Biochemist: The target is a Bacteroidota cyclo-malto-dextrinase C-terminal domain-containing protein.

Target sequence: MKHYVLQKGVYVYERYLDNKNILVFMNGTSNDVEINLDRYAESIKNRQSGKDVISGRTVSLDNTLKLSPKEILILE

Starting nanobody, numbered sequentially: QVQLQESGGGLVQPGGSLRLSCAASGTDSRLEFMGWYRQAPGKERELVASISPDGFTRYAESVEGRFTISRDNVKNTLYLQMNSLKPEDTAMYYCRDFLRKSWGQGTQVTVSS

Predicted starting complex, target first:
């Protein structure tokens, strides 16, 4: 599992379960945050989107990812 | 590799309280990213609350201020404290392990006079 700490309360995890790559983005703050996805390119590799396990919605993985306060995205 | 078992549901009057439990067992039962969902008759299953490994919580607007998600990492048990219950909270409540994409069987909560 790769674990990135961007700033206080903002985390990015990469978890491998049953040979599946799962990316977790977490905003534990009270503010909107925007995460630059360039530094996770190895983990994202050629994916343009992911499906959020929590909500079931499809999330774009282009340049940036915006997270609302307290939002957790678990992308498969 | 993880089994989830909910308990604590039942019949309660409006304004009452219930505490749901979700016990995790199996070879890899450590609680990480967990949540509670509910499904009322004729409606889609909706997220009620979630909690991260670091303890950050998020709630559906309809339950914020009334419900509290928590966990006991020693017992590998997830909780949902439900206060000030309303008839619209009537639903089957499900525990979910997001990383393992596991569901419990559900526990019924019925709020009626």
């Amino acid at each position: 599992m790769k674990h990135y700490v961007l700033q206080k309360g903002v985390y990015v995890y990469e978890r491998y379960l049953d040979n599946k790559n799962i990316l977790v983005f977490m905003n534990g703050t009270s503010n909107d945050v925007e995460i630059n996805l360039d530094r996770y390119a190895e983990s994202i590799k050629n994916r343009q989107s992911g499906k959020d396990v929590i909500s079931g919605r499809t999330v774009s993985l282009d340049n940036t990812l915006k997270l609302s306060p307290k939002e957790i995205l678990i992308l498969e | 590799q993880v089994q989830l078992q909910e308990s604590g549901g039942g019949l309660v009057q409006p304004g009452g309280s219930l505490r749901l439990s979700c016990a995790a067992s199996g070879t890899d039962s450590r609680l990480e990213f967990m949540g509670w969902y509910r499904q009322a008759p004729g409606k889609e299953r909706e997220l009620v609350a979630s909690i991260s490994p670091d303890g950050f919580t998020r709630y559906a607007e309809s339950v914020e201020g009334r419900f509290t998600i928590s966990r006991d990492n020693v017992k590998n048990t997830l909780y949902l404290q439900m206060n000030s219950l309303k008839p619209e909270d009537t639903a089957m409540y499900y525990c979910r392990d997001f990383l393992r994409k596991s569901w419990g069987q559900g526990t019924q909560v019925t709020v009626s006079s």

Structural biologist: Every structure and outcome discussed here is a computational prediction, not a measurement.

Biochemist: The first variant carries p.Phe56Trp and p.Lys101Gln. The nanobody's Phe56, in CDR2, lies against target Tyr11, Met26 and Gly28, while its Lys101, in CDR3, touches Val53 and forms a salt bridge with Glu76. What happens?

Structural biologist: The modelled interface improves, making this the reference. Trp56 covers target Met26 and Gly28, and Gln101 stays against Val53 while hydrogen-bonding to Glu76. The salt bridge seems dispensable, though neither substitution can take sole credit.

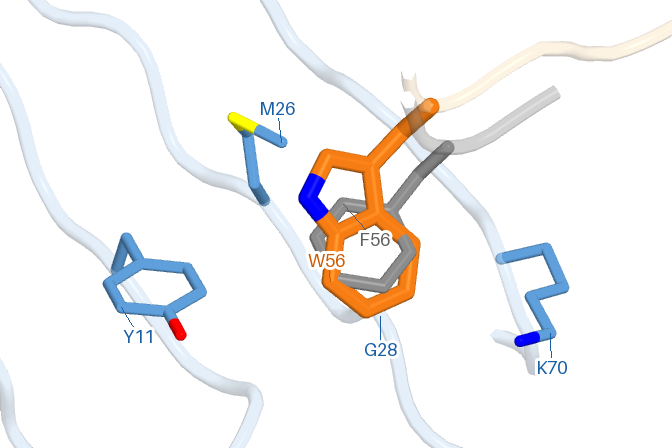
The p.Phe56Trp site, with the old side chain gray, the new one orange, and target Tyr11, Met26, Gly28 and Lys70 blue. The close-ups each come from a single predicted structure, whose polar contacts are dashed; a bond that most other predictions lack is treated as absent in the text.

Biochemist: What about p.Phe33Arg with p.Leu99Ile? Phe33, in CDR1, rests on target Tyr13, Val24, Met26, Ile72 and Ile74; Leu99, in CDR3, meets Arg15.

Structural biologist: The calculation strongly disfavors the pair and finds no reliable binding arrangement. Burying arginine's charge on that largely hydrophobic patch is a plausible cause, but the isoleucine may contribute.

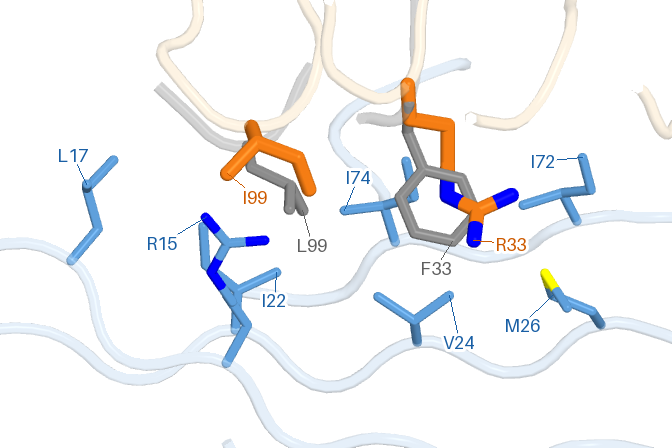
Substitutions p.Phe33Arg and p.Leu99Ile, with target Arg15, Val24, Ile72 and Ile74.

Biochemist: And p.Trp56Tyr with p.Arg58Ile, both in CDR2? Trp56 contacts target Met26 and Gly28, and Arg58 lies along Lys70 and Glu71.

Structural biologist: The result is essentially unchanged, so the reference stays. Tyr56 hydrogen-bonds to the target backbone at Gly9 and Gly28, and Ile58 reaches Met26, Gly28, Lys70 and Ile72. However, the nanobody's Phe33 leaves target Ile72 and Ile74, and its Tyr37 loses a backbone hydrogen bond to target Ile54. Gains and losses may cancel.

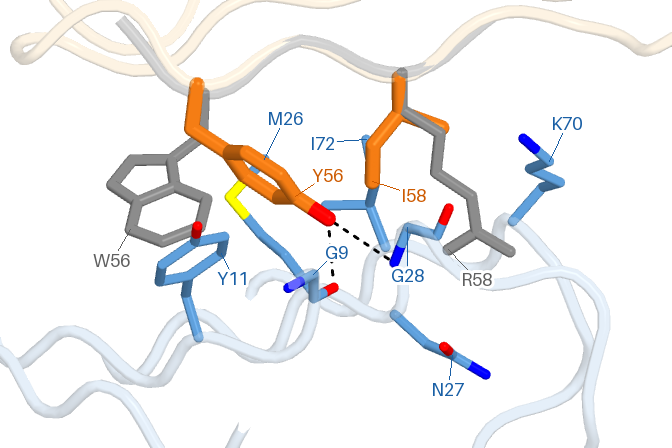
Substitutions p.Trp56Tyr and p.Arg58Ile near target Gly9, Met26, Gly28 and Lys70, with the old binder superimposed on the new pose.

Biochemist: Next come p.Glu32Gln in CDR1 and p.Arg100Ser in CDR3. Glu32 forms a salt bridge with target Arg15, and Arg100 puts a like charge near that same arginine.

Structural biologist: The modelled interface deteriorates. Neither new residue keeps a stable target contact. Losing the salt bridge probably costs more than relieving the repulsion returns.

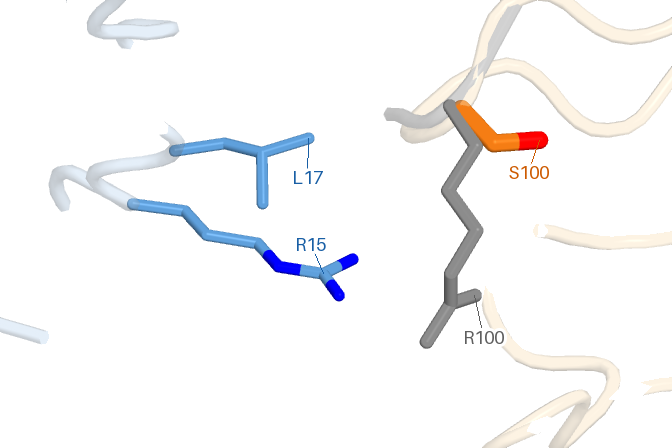
The p.Arg100Ser site beside target Arg15 and Leu17.

Biochemist: How does p.Phe98Ser fare alone? This CDR3 ring sits against target Val53, Ile54 and Ile74.

Structural biologist: It is disfavored by the calculation. Serine only grazes those residues, presumably being too small and polar to cover their hydrophobic side chains.

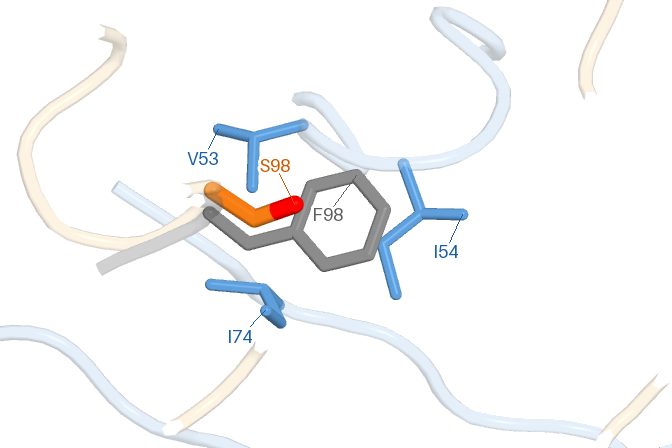
Substitution p.Phe98Ser, with target Val53, Ile54 and Ile74.

Biochemist: Then p.Phe33Tyr adds a hydroxyl to the ring facing target Tyr13, Val24, Met26, Ile72 and Ile74.

Structural biologist: The modelled interface deteriorates here. Tyr33 hydrogen-bonds to target Tyr13 and keeps most of the packing, though not with Met26. The new bond may not repay the cost of taking a hydroxyl out of water.

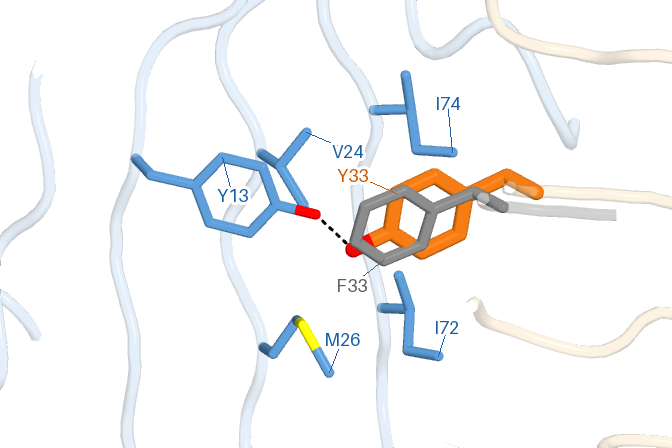
Substitution p.Phe33Tyr among target Tyr13, Val24, Met26, Ile72 and Ile74.

Biochemist: What of p.Asp54Glu with p.Leu99Gln? The nanobody's Asp54, in CDR2, hydrogen-bonds to target Tyr13, and its Leu99 leans on Arg15.

Structural biologist: That variant is heavily disfavored, and the calculation cannot place it with confidence. With no dependable contacts to inspect, the cause remains open.

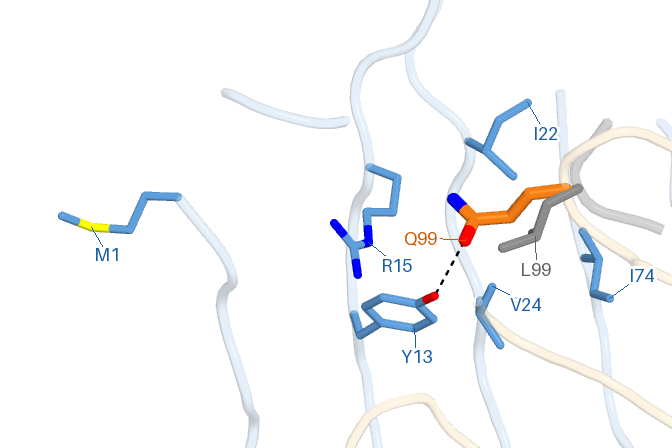
The p.Leu99Gln site near target Tyr13, Arg15, Ile22 and Ile74.

Biochemist: Now take p.Ser50Tyr with p.Asp54Gln. Ser50, in CDR2, has no consistent target contact, while Asp54 has that bond to target Tyr13.

Structural biologist: The calculation favors this variant, which becomes the reference. Tyr50 settles against target Ile54 and Ile72 and hydrogen-bonds to the backbone of Lys70 and Ile72. The nanobody's Gln54 just brushes target Met26, and its Arg58 gains a salt bridge with Glu71. Tyrosine filling unused space is the likeliest explanation, although this pair does not isolate it.

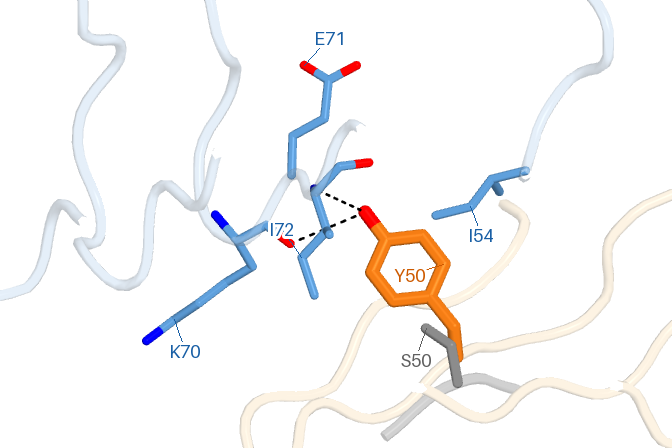
Substitution p.Ser50Tyr, with target Ile54, Lys70, Glu71 and Ile72.

Biochemist: Suppose we take p.Tyr50Asp and p.Phe98Ile. Tyr50 has the contacts you just described, and Phe98 covers target Val53, Ile54 and Ile74.

Structural biologist: The modelled interface deteriorates sharply. Asp50 makes no lasting contact, and Ile98 retains only target Ile74. Framework residues Tyr37 and Leu47 also lose hold of target Ile54. Removing both rings seems to leave that loop unsupported.

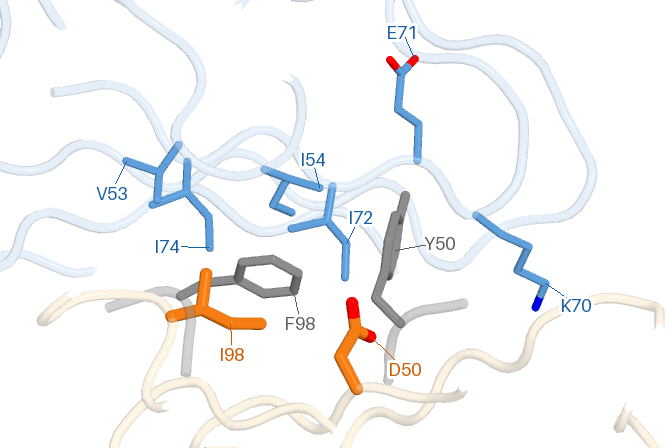
Substitutions p.Tyr50Asp and p.Phe98Ile, with target Val53, Ile54, Ile72 and Ile74.

Biochemist: And p.Phe98Leu with p.Arg100Phe? Phe98 lies on that same patch, and Arg100 is close to target Arg15.

Structural biologist: The calculation sees little difference, and the reference stands. Leu98 keeps target Ile54 and Ile74 but not Val53, while Phe100 finds Leu17. Leucine may be an adequate hydrophobic stand-in, or Phe100 may offset a loss.

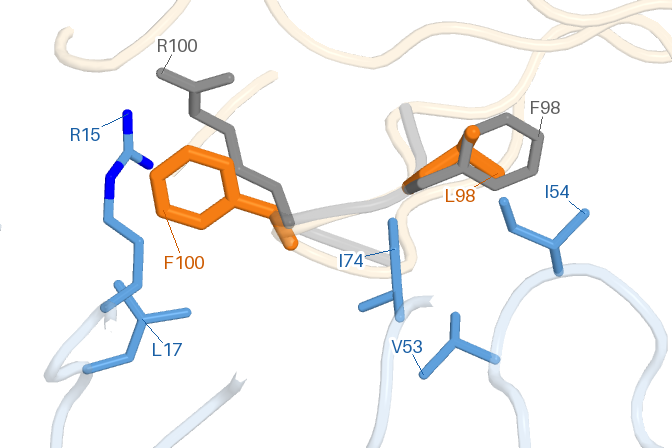
Substitutions p.Phe98Leu and p.Arg100Phe, with target Arg15, Leu17, Ile54 and Ile74.

Biochemist: Consider p.Tyr50Arg with p.Arg96Glu. Tyr50 spans target Ile54, Lys70 and Ile72; Arg96, in CDR3, hydrogen-bonds to the backbone of Val53.

Structural biologist: They are strongly disfavored, with no trustworthy model of the complex. Arginine would bring charge against the target's isoleucines, and glutamate cannot donate a hydrogen bond as Arg96 does. Either could be responsible.

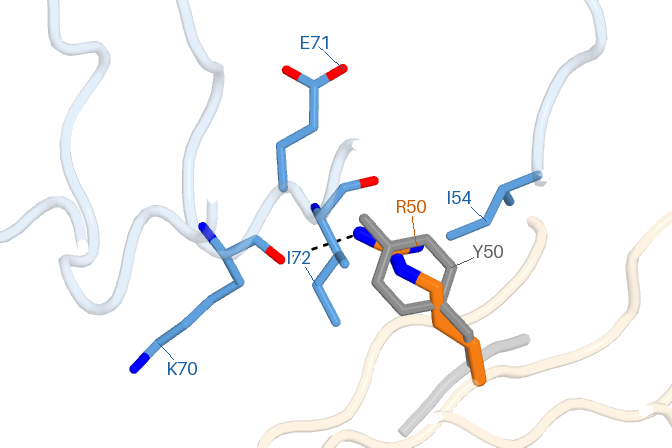
The p.Tyr50Arg site beside target Ile54, Lys70, Glu71 and Ile72.

Biochemist: What follows from p.Trp56Met with p.Arg96Leu? In this reference, Trp56 touches target Gly9, Tyr11, Met26 and Gly28, and Arg96 bonds to Val53.

Structural biologist: The modelled interface deteriorates markedly. Met56 still packs against target Met26, Gly28 and their neighbors, but Leu96 has no stable partner, and the nanobody's Gln101 leaves Val53. I suspect the lost backbone bond, though methionine is not cleared.

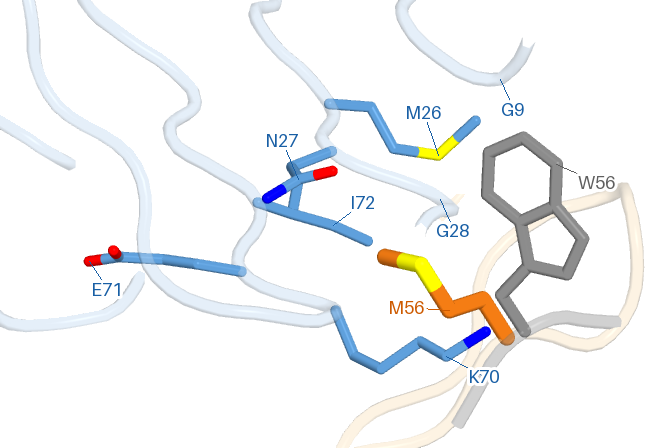
Substitution p.Trp56Met, with target Met26, Asn27, Gly28, Lys70 and Ile72.

Biochemist: And p.Trp56Ile alone, replacing the ring that lies over target Gly9, Tyr11, Met26 and Gly28?

Structural biologist: The modelled interface improves, and this is the new reference. Ile56 contacts target Met26, Gly28 and Lys70, and the nanobody's Gln54 now rests on Met26 too. A compact hydrophobic side chain may fit here more comfortably than a broad ring.

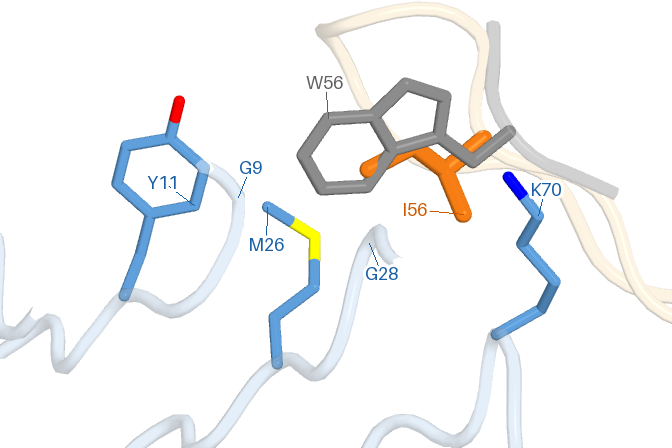
Substitution p.Trp56Ile, with target Gly9, Tyr11, Met26, Gly28 and Lys70.

Biochemist: What does p.Tyr50Ser do? Tyr50 currently lies against target Ile54, Glu71 and Ile72, with backbone bonds to Lys70 and Ile72.

Structural biologist: The calculation disfavors it. Serine scarcely reaches target Ile72, and the bonds disappear. This isolates the tyrosine's contribution and suggests that a hydroxyl needs enough reach to be useful.

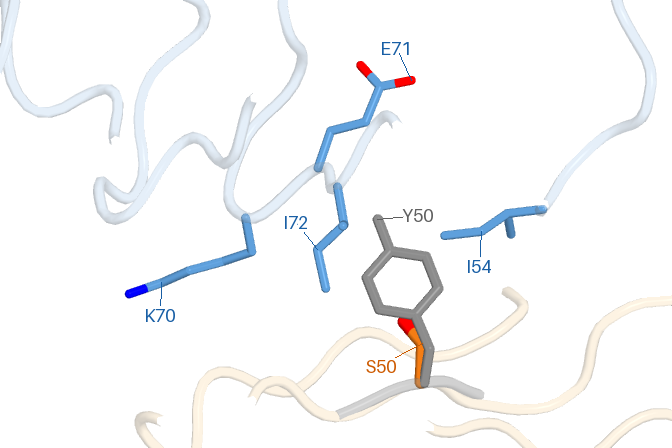
Substitution p.Tyr50Ser, with target Ile54, Lys70, Glu71 and Ile72.

Biochemist: How about p.Tyr50Asn, starting from those same tyrosine contacts?

Structural biologist: Again the modelled interface deteriorates. Asparagine only skims target Ile54 and Ile72. Its amide can form hydrogen bonds, but apparently supplies neither the length nor the packing surface of tyrosine.

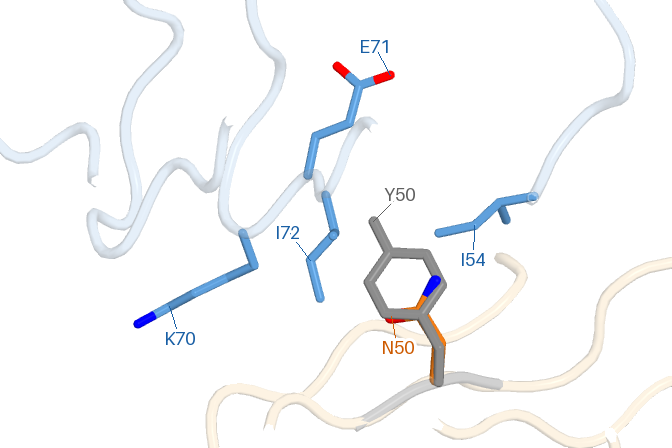
Substitution p.Tyr50Asn, with target Ile54, Lys70, Glu71 and Ile72.

Biochemist: Then there is p.Ile56Glu with p.Arg58Lys. Ile56 meets target Met26, Gly28 and Lys70, and Arg58 runs along Lys70 and Glu71.

Structural biologist: This combination is strongly disfavored. Glu56 keeps only target Met26, Lys58 makes just glancing contacts from Ser68 to Glu71, and the nanobody's Arg96 loses its bond to Val53. A carboxylate probably suits this surface poorly, and lysine may not reproduce arginine's flat packing.

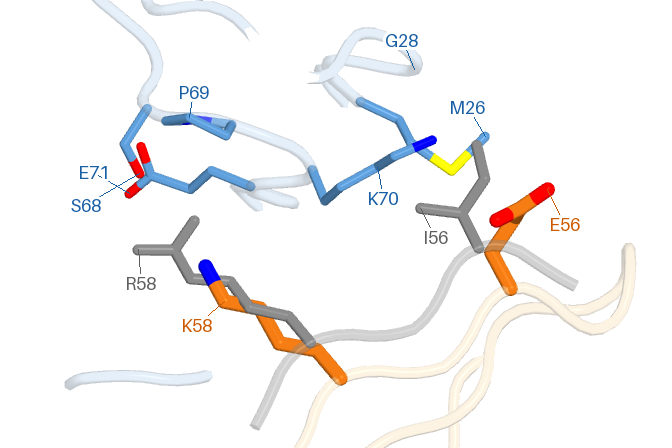
Substitutions p.Ile56Glu and p.Arg58Lys, with target Met26, Gly28, Lys70 and Glu71.

Biochemist: What if p.Tyr50Ser accompanies p.Ile56Phe? Tyr50 engages target Ile54 and the Lys70 to Ile72 stretch; Ile56 touches Met26, Gly28 and Lys70.

Structural biologist: The modelled interface deteriorates greatly, more than with the serine alone. Ser50 hardly meets target Ile72, Phe56 keeps Met26 and Gly28 but misses Lys70, and the nanobody's Phe98 leaves Val53. The extra loss suggests that isoleucine suits position 56 better, at least alongside Ser50.

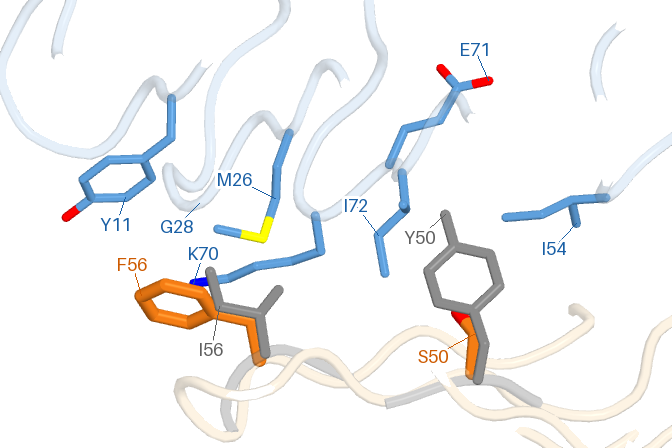
Substitutions p.Tyr50Ser and p.Ile56Phe, with target Met26, Gly28, Ile54 and Ile72.

Biochemist: And p.Phe33Lys with p.Arg96Ser? Phe33 covers target Tyr13, Val24, Ile72 and Ile74, while Arg96 bonds to the Val53 backbone.

Structural biologist: The calculation heavily disfavors them and yields no credible docking. Charge on the hydrophobic patch and a side chain too short to reach target Val53 are both plausible causes.

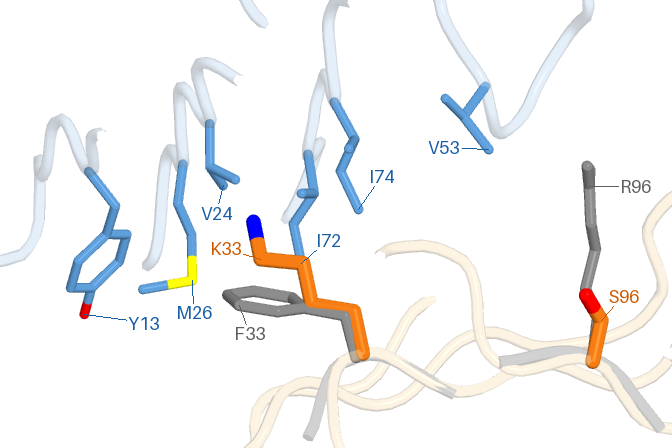
Substitutions p.Phe33Lys and p.Arg96Ser near target Tyr13, Val24, Val53 and Ile74, with the variant superimposed on the earlier design's pose.

Biochemist: Which design comes out best overall?

Structural biologist: The one carrying p.Ser50Tyr, p.Asp54Gln, p.Phe56Ile and p.Lys101Gln relative to the start. The calculation favors it greatly over the starting nanobody, although confidence in its predicted interface is moderate.

Final sequence: QVQLQESGGGLVQPGGSLRLSCAASGTDSRLEFMGWYRQAPGKERELVAYISPQGITRYAESVEGRFTISRDNVKNTLYLQMNSLKPEDTAMYYCRDFLRQSWGQGTQVTVSS

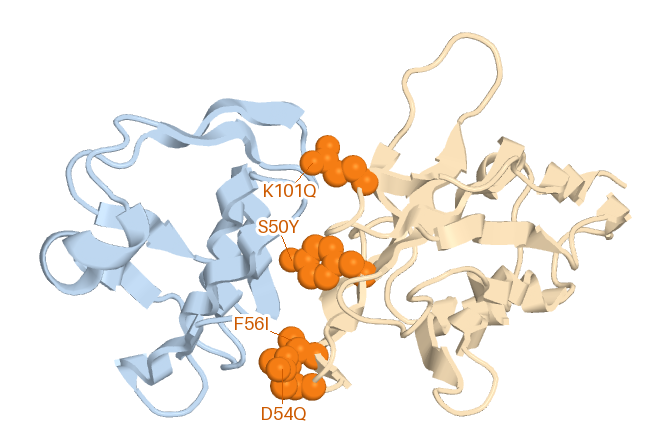
The whole final complex, with the target pale blue, the binder pale orange, and side chains that differ from the start as orange spheres.

Biochemist: So what does this target want from a binder?

Structural biologist: The predictions favor hydrophobic coverage supported by hydrogen bonds to the target's backbone. That means phenylalanine at binder position 33 over target Tyr13, Val24, Ile72 and Ile74, and phenylalanine, or possibly leucine, at 98 beside Ile54 and Ile74. Tyrosine at 50 both packs and bonds to the backbone, while isoleucine at 56 suits target Met26 and Gly28.

The favored design also keeps Arg96 and framework Tyr37 bonded to the target's Val53 and Ile54 backbone, Glu32 paired with target Arg15, and Arg58 along Lys70 and Glu71. Its Gln54 and Gln101 hydrogen-bond to target Tyr13 and Glu76, respectively. Support for these polar positions is less direct, since none changes alone.

The predictions argue against small polar residues at binder positions 50 and 98 and an added hydroxyl at 33. On the evidence of paired substitutions, they also discourage charge at 33, 50 or 56, and replacing Arg96.